User: The target is a bacterial stress responsive protein: MIVHVVLFTFSERADAEEARARLLTMSGKIPGLVSVEAGLDVTRSARSYDLALITRHTSKEALDAYQTHPVHVEVATFIRERMTGAAAVDFEAEAQS

The starting design is an 83-residue minibinder: GLSEEEKELIKALNIAEILIDFVKKNGEESIKDKKLMKALYKAAAPIFYFAYYAGDYKFSEENKARLAKAKKFFTKFLKDNPV

Predicted starting complex, target first:
């Protein structure tokens, strides 16, 4: 199981809200994508990002296929056009029972 | 005539190839320009759409080759410039 975590910043809160909604639409549409979670930051501190994405993939190969899947590329295009920054971590976790 | 799907593929390939040629001519550091970055992402979407569903369509061998070449470029582009 691969967990893909991305944190985003945006100039406008409305763009972060729309990005969250679009990211959630990917659920059930991409082979090997186990889950999609996306949430807006609630702390709003100096070190806070605006939006978090957590996706789970059956394998590293599934994560690679996700990156180029047309459903994801459409959402990534929306986010790239509007985001001001991003950071990511990909890690291996045990499969959920 | 051409199918509507192949007409759309050709439009996508024409745009993609212009952008790919620009990057090759000006070097990969040109991608750091925000307008070019956005244009490349927008151009990549239909390339991956048609590449993913390629088995569902009867494209000419010429356009299949163009699609494969564009897909190769954008696969590296997305790997190097993820969201």
């Amino acid at each position: 199981m691969i967990v893909h975590v991305v944190l985003f910043t945006f100039s406008e809160r409305a763009d972060a809200e729309e990005a969250r909604a679009r990211l959630l639409t990917m659920s059930g549409k991409i082979p090997g994508l186990v889950s999609v979670e996306a949430g807006l930051d609630v702390t709003r501190s100096a070190r806070s990002y605006d939006l978090a994405l957590i996706t789970r993939h059956t394998s590293k190969e599934a994560l690679d296929a996700y990156q180029t899947h047309p459903v994801h590329v459409e959402v990534a295009t929306f986010i790239r056009e509007r985001m001001t920054g991003a950071a990511a971590v990909d890690f291996e976790a045990e499969a959920q029972s | 005539g051409l199918s509507e799907e192949e007409k759309e593929l050709i439009k996508a390939l024409n745009i993609a190839e212009i952008l790919i040629d620009f990057v090759k001519k000006n070097g990969e550091e040109s991608i750091k320009d925000k307008k070019l970055m956005k244009a490349l992402y927008k151009a990549a979407a239909p390339i991956f759409y048609f590449a993913y569903y390629a088995g569902d369509y009867k494209f000419s061998e010429e356009n299949k080759a163009r699609l494969a070449k564009a897909k190769k470029f954008f696969t590296k582009f997305l790997k190097d410039n993820p969201v």

What site does it cover?

Advisor: A mostly helical patch of the target, running from about T68 to E81, plus F8 on a strand. The binder meets it with helix 3, helix 4 and its tail. Every structure and outcome here is predicted, and none comes from a binding measurement.

User: Binder Y41, in helix 3, rests against target A76, T77 and R80, with a backbone hydrogen bond to T77. What does Y41L do?

Advisor: The modelled interface deteriorates sharply, and no reliable arrangement emerges. Leucine probably cannot span the surface the ring covers.

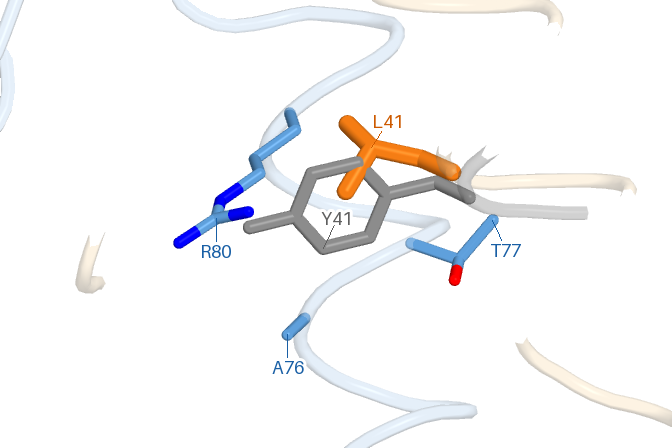
Y41L beside target A76, T77 and R80, with the old side chain gray, the new one orange and target residues blue. These views use one predicted model apiece and draw its polar contacts as dashes; the text follows the consensus of the predictions, so the two can differ.

User: And Y41F, facing those same residues?

Advisor: It is expected to be a weaker binder, though the loss is smaller than with leucine. Its placement is uncertain, but the comparison suggests that both ring and hydroxyl contribute.

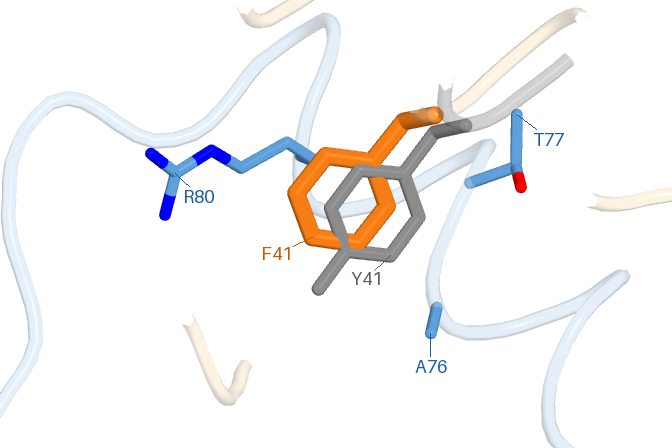
Y41F beside target A76, T77 and R80.

User: What about Y41R with A45L? Binder A45 only grazes target V73 and E74.

Advisor: A much weaker binder is expected, with no dependable placement. Losing tyrosine could explain this, although the two effects cannot be separated.

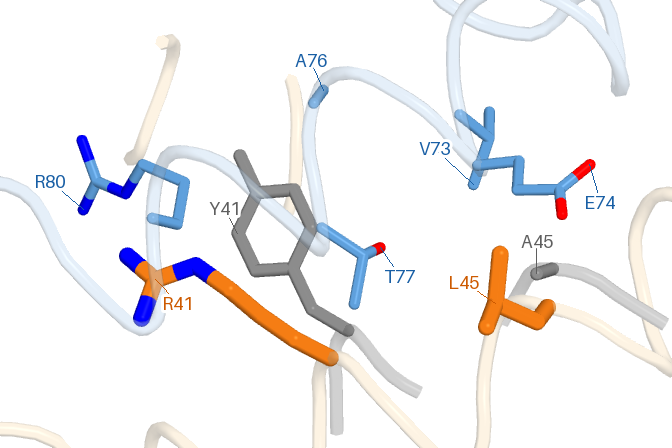
Y41R and A45L with target V73, E74, A76, T77 and R80.

User: Binder Y53 brushes target P70, and P82 in the tail makes a backbone hydrogen bond to target R80. How does Y53G with P82V fare?

Advisor: The modelled interface deteriorates greatly, leaving the contacts unclear. Glycine may loosen helix 3, or removing proline may free the tail.

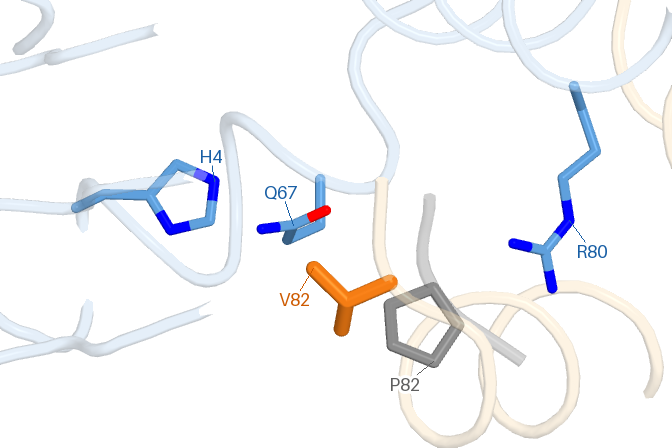
P82V near target H4, Q67 and R80.

User: Binder M37, like Y41, leans on target R80. What happens with M37Q and Y41E?

Advisor: This design is expected to be a far weaker binder and has no clear position on the target. Both replacements exchange packing surface for polar groups, which may be costly to bury.

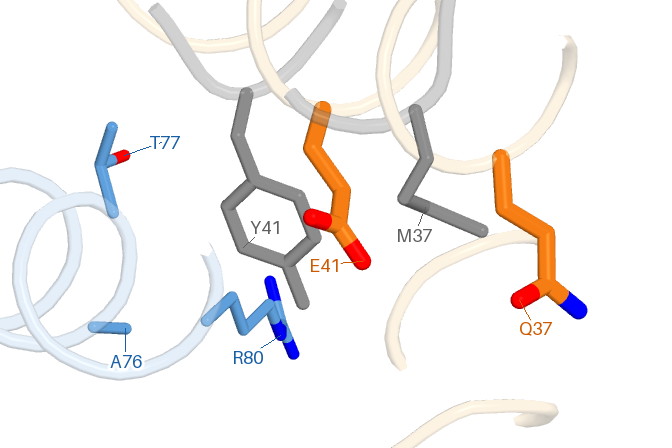
M37Q and Y41E beside target A76, T77 and R80.

User: Binder F48, in helix 3, lies against target T68 and V73. What about F48G?

Advisor: The modelled interface deteriorates severely. No trustworthy contacts can be assigned; glycine presumably leaves a gap and makes the helix less stable.

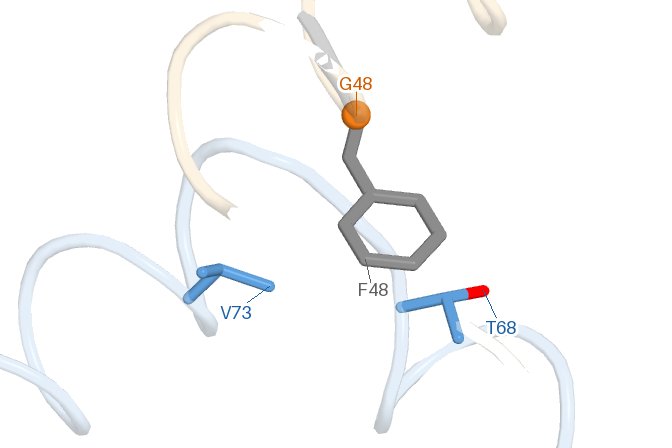
F48G laid onto the earlier design's pose, with target T68 and V73.

User: A turn further on, binder Y52 covers target H69 and P70. How does Y52V do?

Advisor: It is expected to be a weaker binder, with uncertain docking. Valine is probably too short to replace a ring lying against histidine and proline.

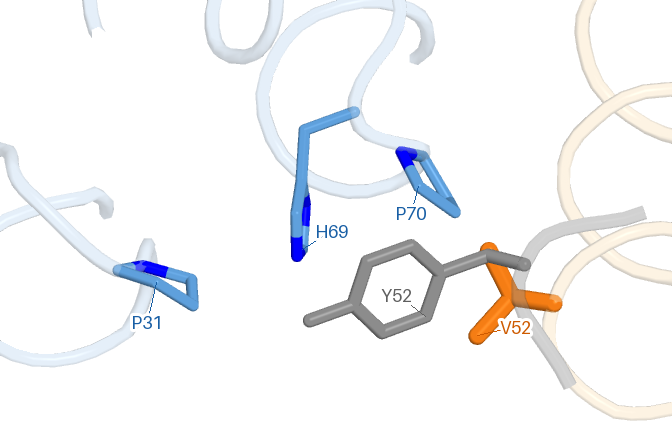
Y52V near target P31, H69 and P70.

User: And Y52S at the same spot?

Advisor: Here the modelled interface deteriorates greatly, again without a settled arrangement. Serine offers even less nonpolar surface than valine, which may explain the larger loss.

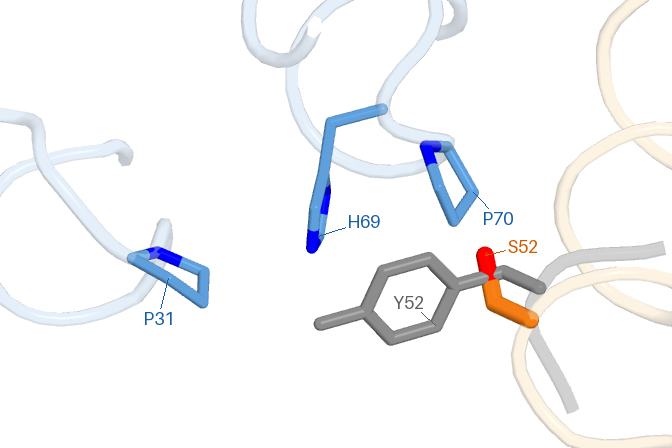
Y52S near target P31, H69 and P70.

User: What does Y53M do alone, given that tyrosine's light contact with target P70?

Advisor: A far weaker binder is expected, and its placement is unreliable. So faint a contact does not explain so large a loss.

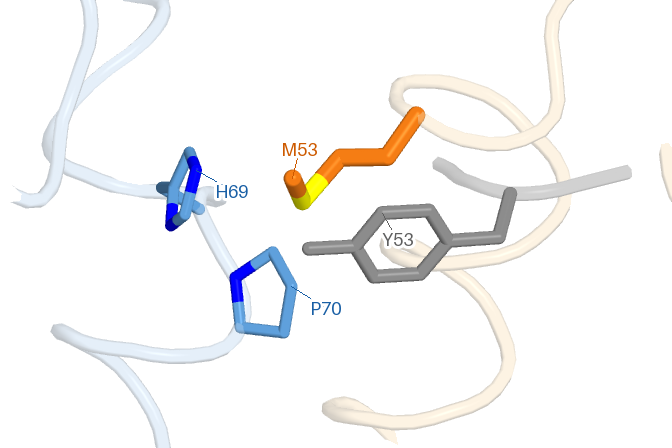
Y53M beside target H69 and P70.

User: Binder K38, in helix 3, touches target E81 and hydrogen bonds to its backbone. What about K38R?

Advisor: The modelled interface is about as good as before. R38 still touches E81 but lacks the hydrogen bond, suggesting that either long, positive side chain serves. The starting sequence remains the working design.

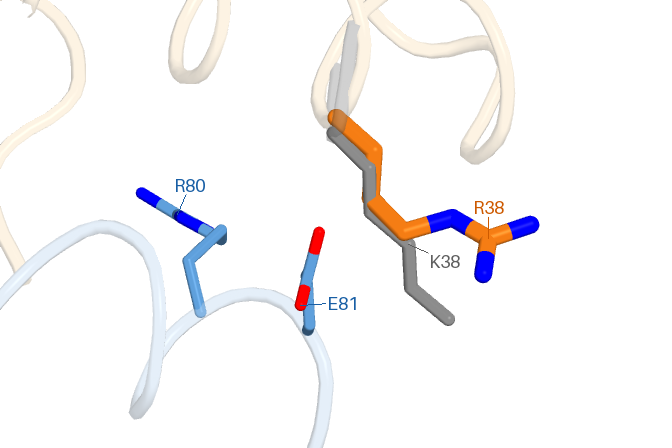
K38R beside target R80 and E81.

User: Binder A44 just reaches target V73, which F48 also contacts. How about A44I with F48S?

Advisor: The modelled interface deteriorates steeply, with no credible docking. As with F48G, lost bulk is a plausible cause, though isoleucine could also crowd the site.

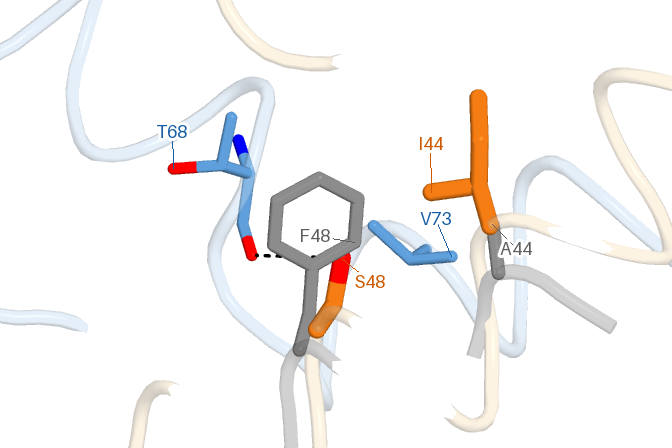
A44I and F48S with target T68 and V73.

User: Binder K42, in helix 3, skims target T77, while V83 ends the tail against target F8, A76 and I79. What do K42R and V83I do?

Advisor: This is expected to be a stronger binder, and it becomes the working design. R42 forms a salt bridge with target E81. I83 keeps valine's contacts and also reaches target R80 and M83. Charge pairing and fuller nonpolar packing may both help, but neither is tested alone.

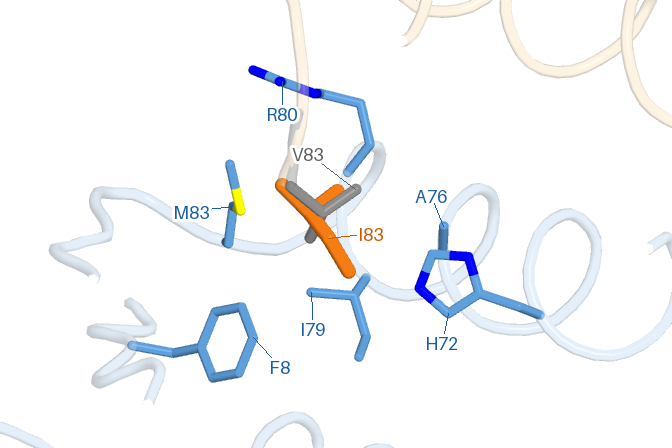
V83I among target F8, H72, A76, I79, R80 and M83.

User: On that background, what about Y52K, where the ring meets target H69 and P70?

Advisor: The modelled interface deteriorates heavily, and the contacts become uncertain. Lysine has length but no flat face, so all three replacements point to a preference for the ring.

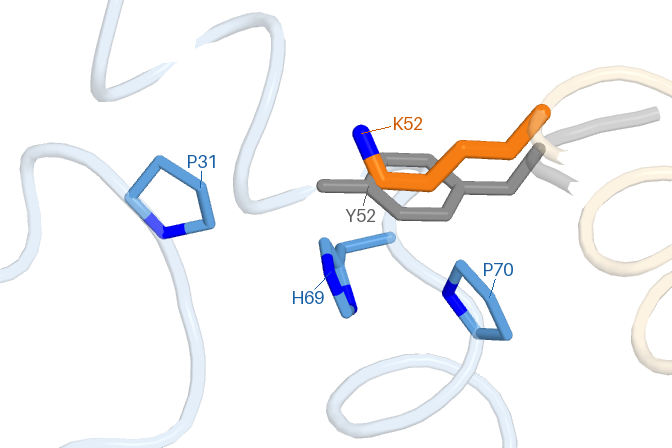
Y52K near target P31, H69 and P70.

User: Binder A54 sits in a loop with no consistent target contact. What does A54L do?

Advisor: The modelled interface improves, and the working design takes on A54L. L54 makes no lasting contact either, but neighbouring Y53 now settles against target P70. Leucine may act indirectly, by steadying the end of helix 3.

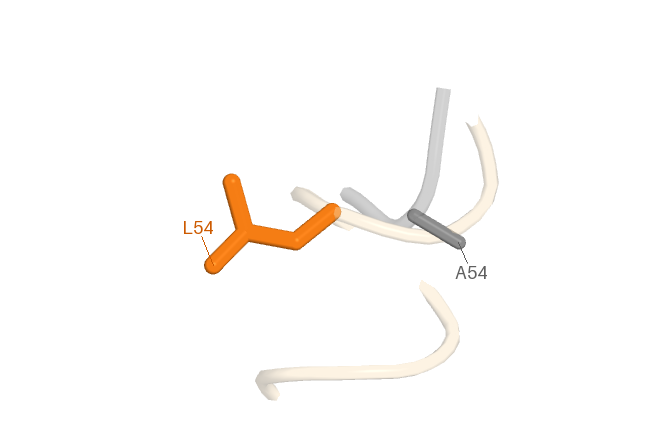
A54L, with no target residue close enough to be drawn.

User: What about F48Y with Y49Q? F48 contacts target T68 and V73, while binder Y49 now only brushes target P70.

Advisor: The pair is expected to make a much weaker binder, with no reliable fit. The added hydroxyl may be awkward to bury, or Y49's ring may provide support; either replacement could be responsible.

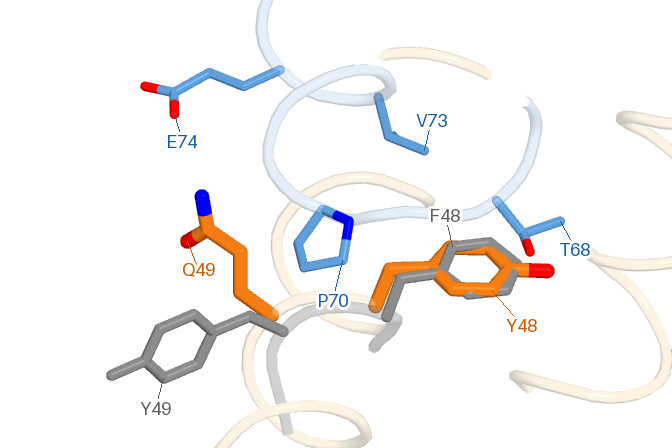
F48Y and Y49Q with target T68, P70, V73 and E74.

User: How does M37R fare, where methionine rests on target R80?

Advisor: The modelled interface deteriorates sharply. R37 holds no stable contact, and binder Y41 loses its contacts with target A76 and T77, including the hydrogen bond. Binder I83 gains backbone hydrogen bonds to target H4 and H72, but these do not compensate. Repulsion between R37 and R80 may displace helix 3.

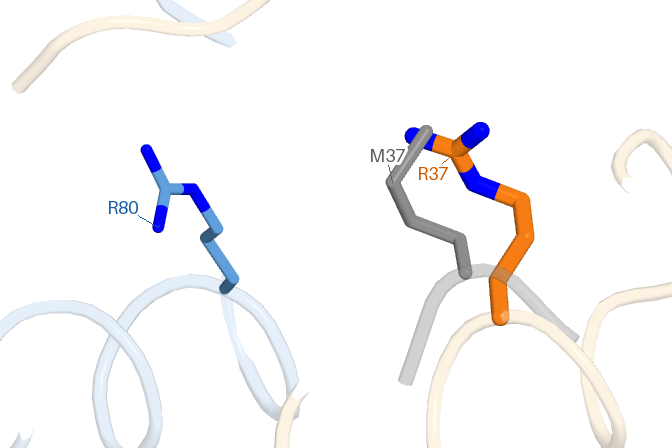
M37R beside target R80.

User: And F48M, replacing the ring against target T68 and V73?

Advisor: A stronger binder is expected, so F48M joins the working design. M48 keeps the T68 contact, while binder L78, in helix 4, takes up V73. A flexible nonpolar chain may let both helices fit the target more comfortably.

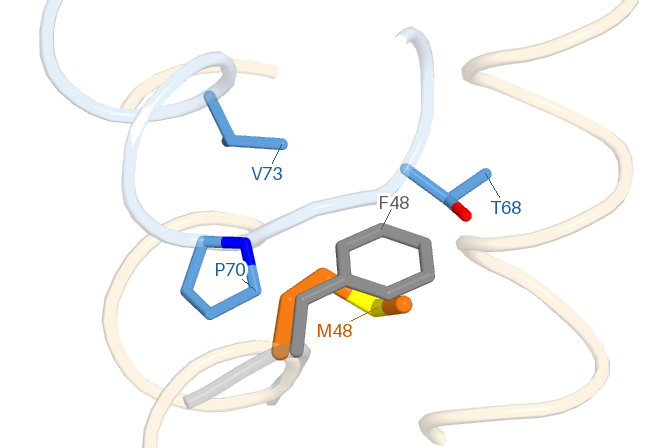
F48M near target T68, P70 and V73.

User: Binder K38 lies against target E81, and L78 against target T68 and V73. What do K38I and L78H do together?

Advisor: The modelled interface deteriorates, so neither is kept. Both positions retain their partners, while I38 adds target R80 and H78 adds target Q67. Binder K34 also hydrogen bonds to the backbone of target M83. These gains do not explain the result; losing a positive charge near E81 or placing polar histidine against V73 might.

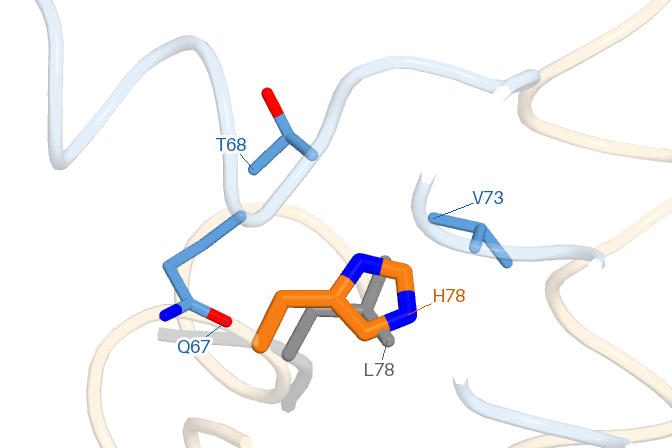
L78H beside target Q67, T68 and V73.

User: Which design ranks highest overall?

Advisor: The one carrying K42R, F48M, A54L and V83I, which is expected to be a much stronger binder than the start and has a confidently modelled interface: GLSEEEKELIKALNIAEILIDFVKKNGEESIKDKKLMKALYRAAAPIMYFAYYLGDYKFSEENKARLAKAKKFFTKFLKDNPI

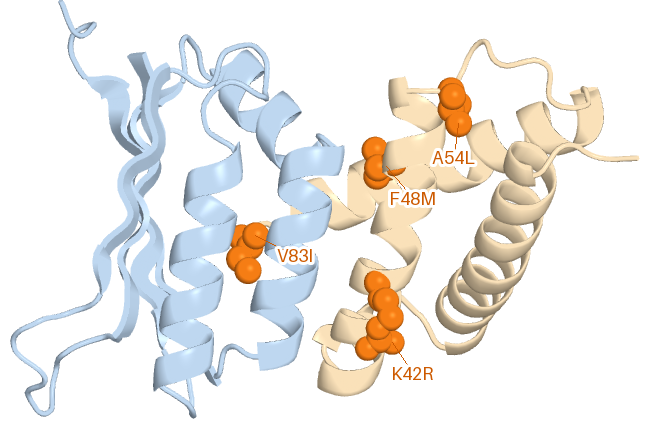
The whole final complex, with the target pale blue, the binder pale orange and side chains that differ from the start as orange spheres.

User: What does this target want from a binder?

Advisor: Along helix 3, the predictions favor tyrosines: Y41 against target A76, T77 and R80, Y52 against target H69 and P70, and Y53 beside P70. They also favor methionine at binder 37, against target R80, and at binder 48, against target T68, with binder L78 covering target V73. Leucine at binder 54 appears to help indirectly.

Arginine at binder 42, paired with target E81, and isoleucine at binder 83, against target F8, A76 and I79, are favored as a combination. Binder N81 and P82 add backbone hydrogen bonds to target R80.

The predictions disfavor replacing those three tyrosines, shrinking binder 48 to a tiny side chain, or putting a positive charge at binder 37, next to target R80.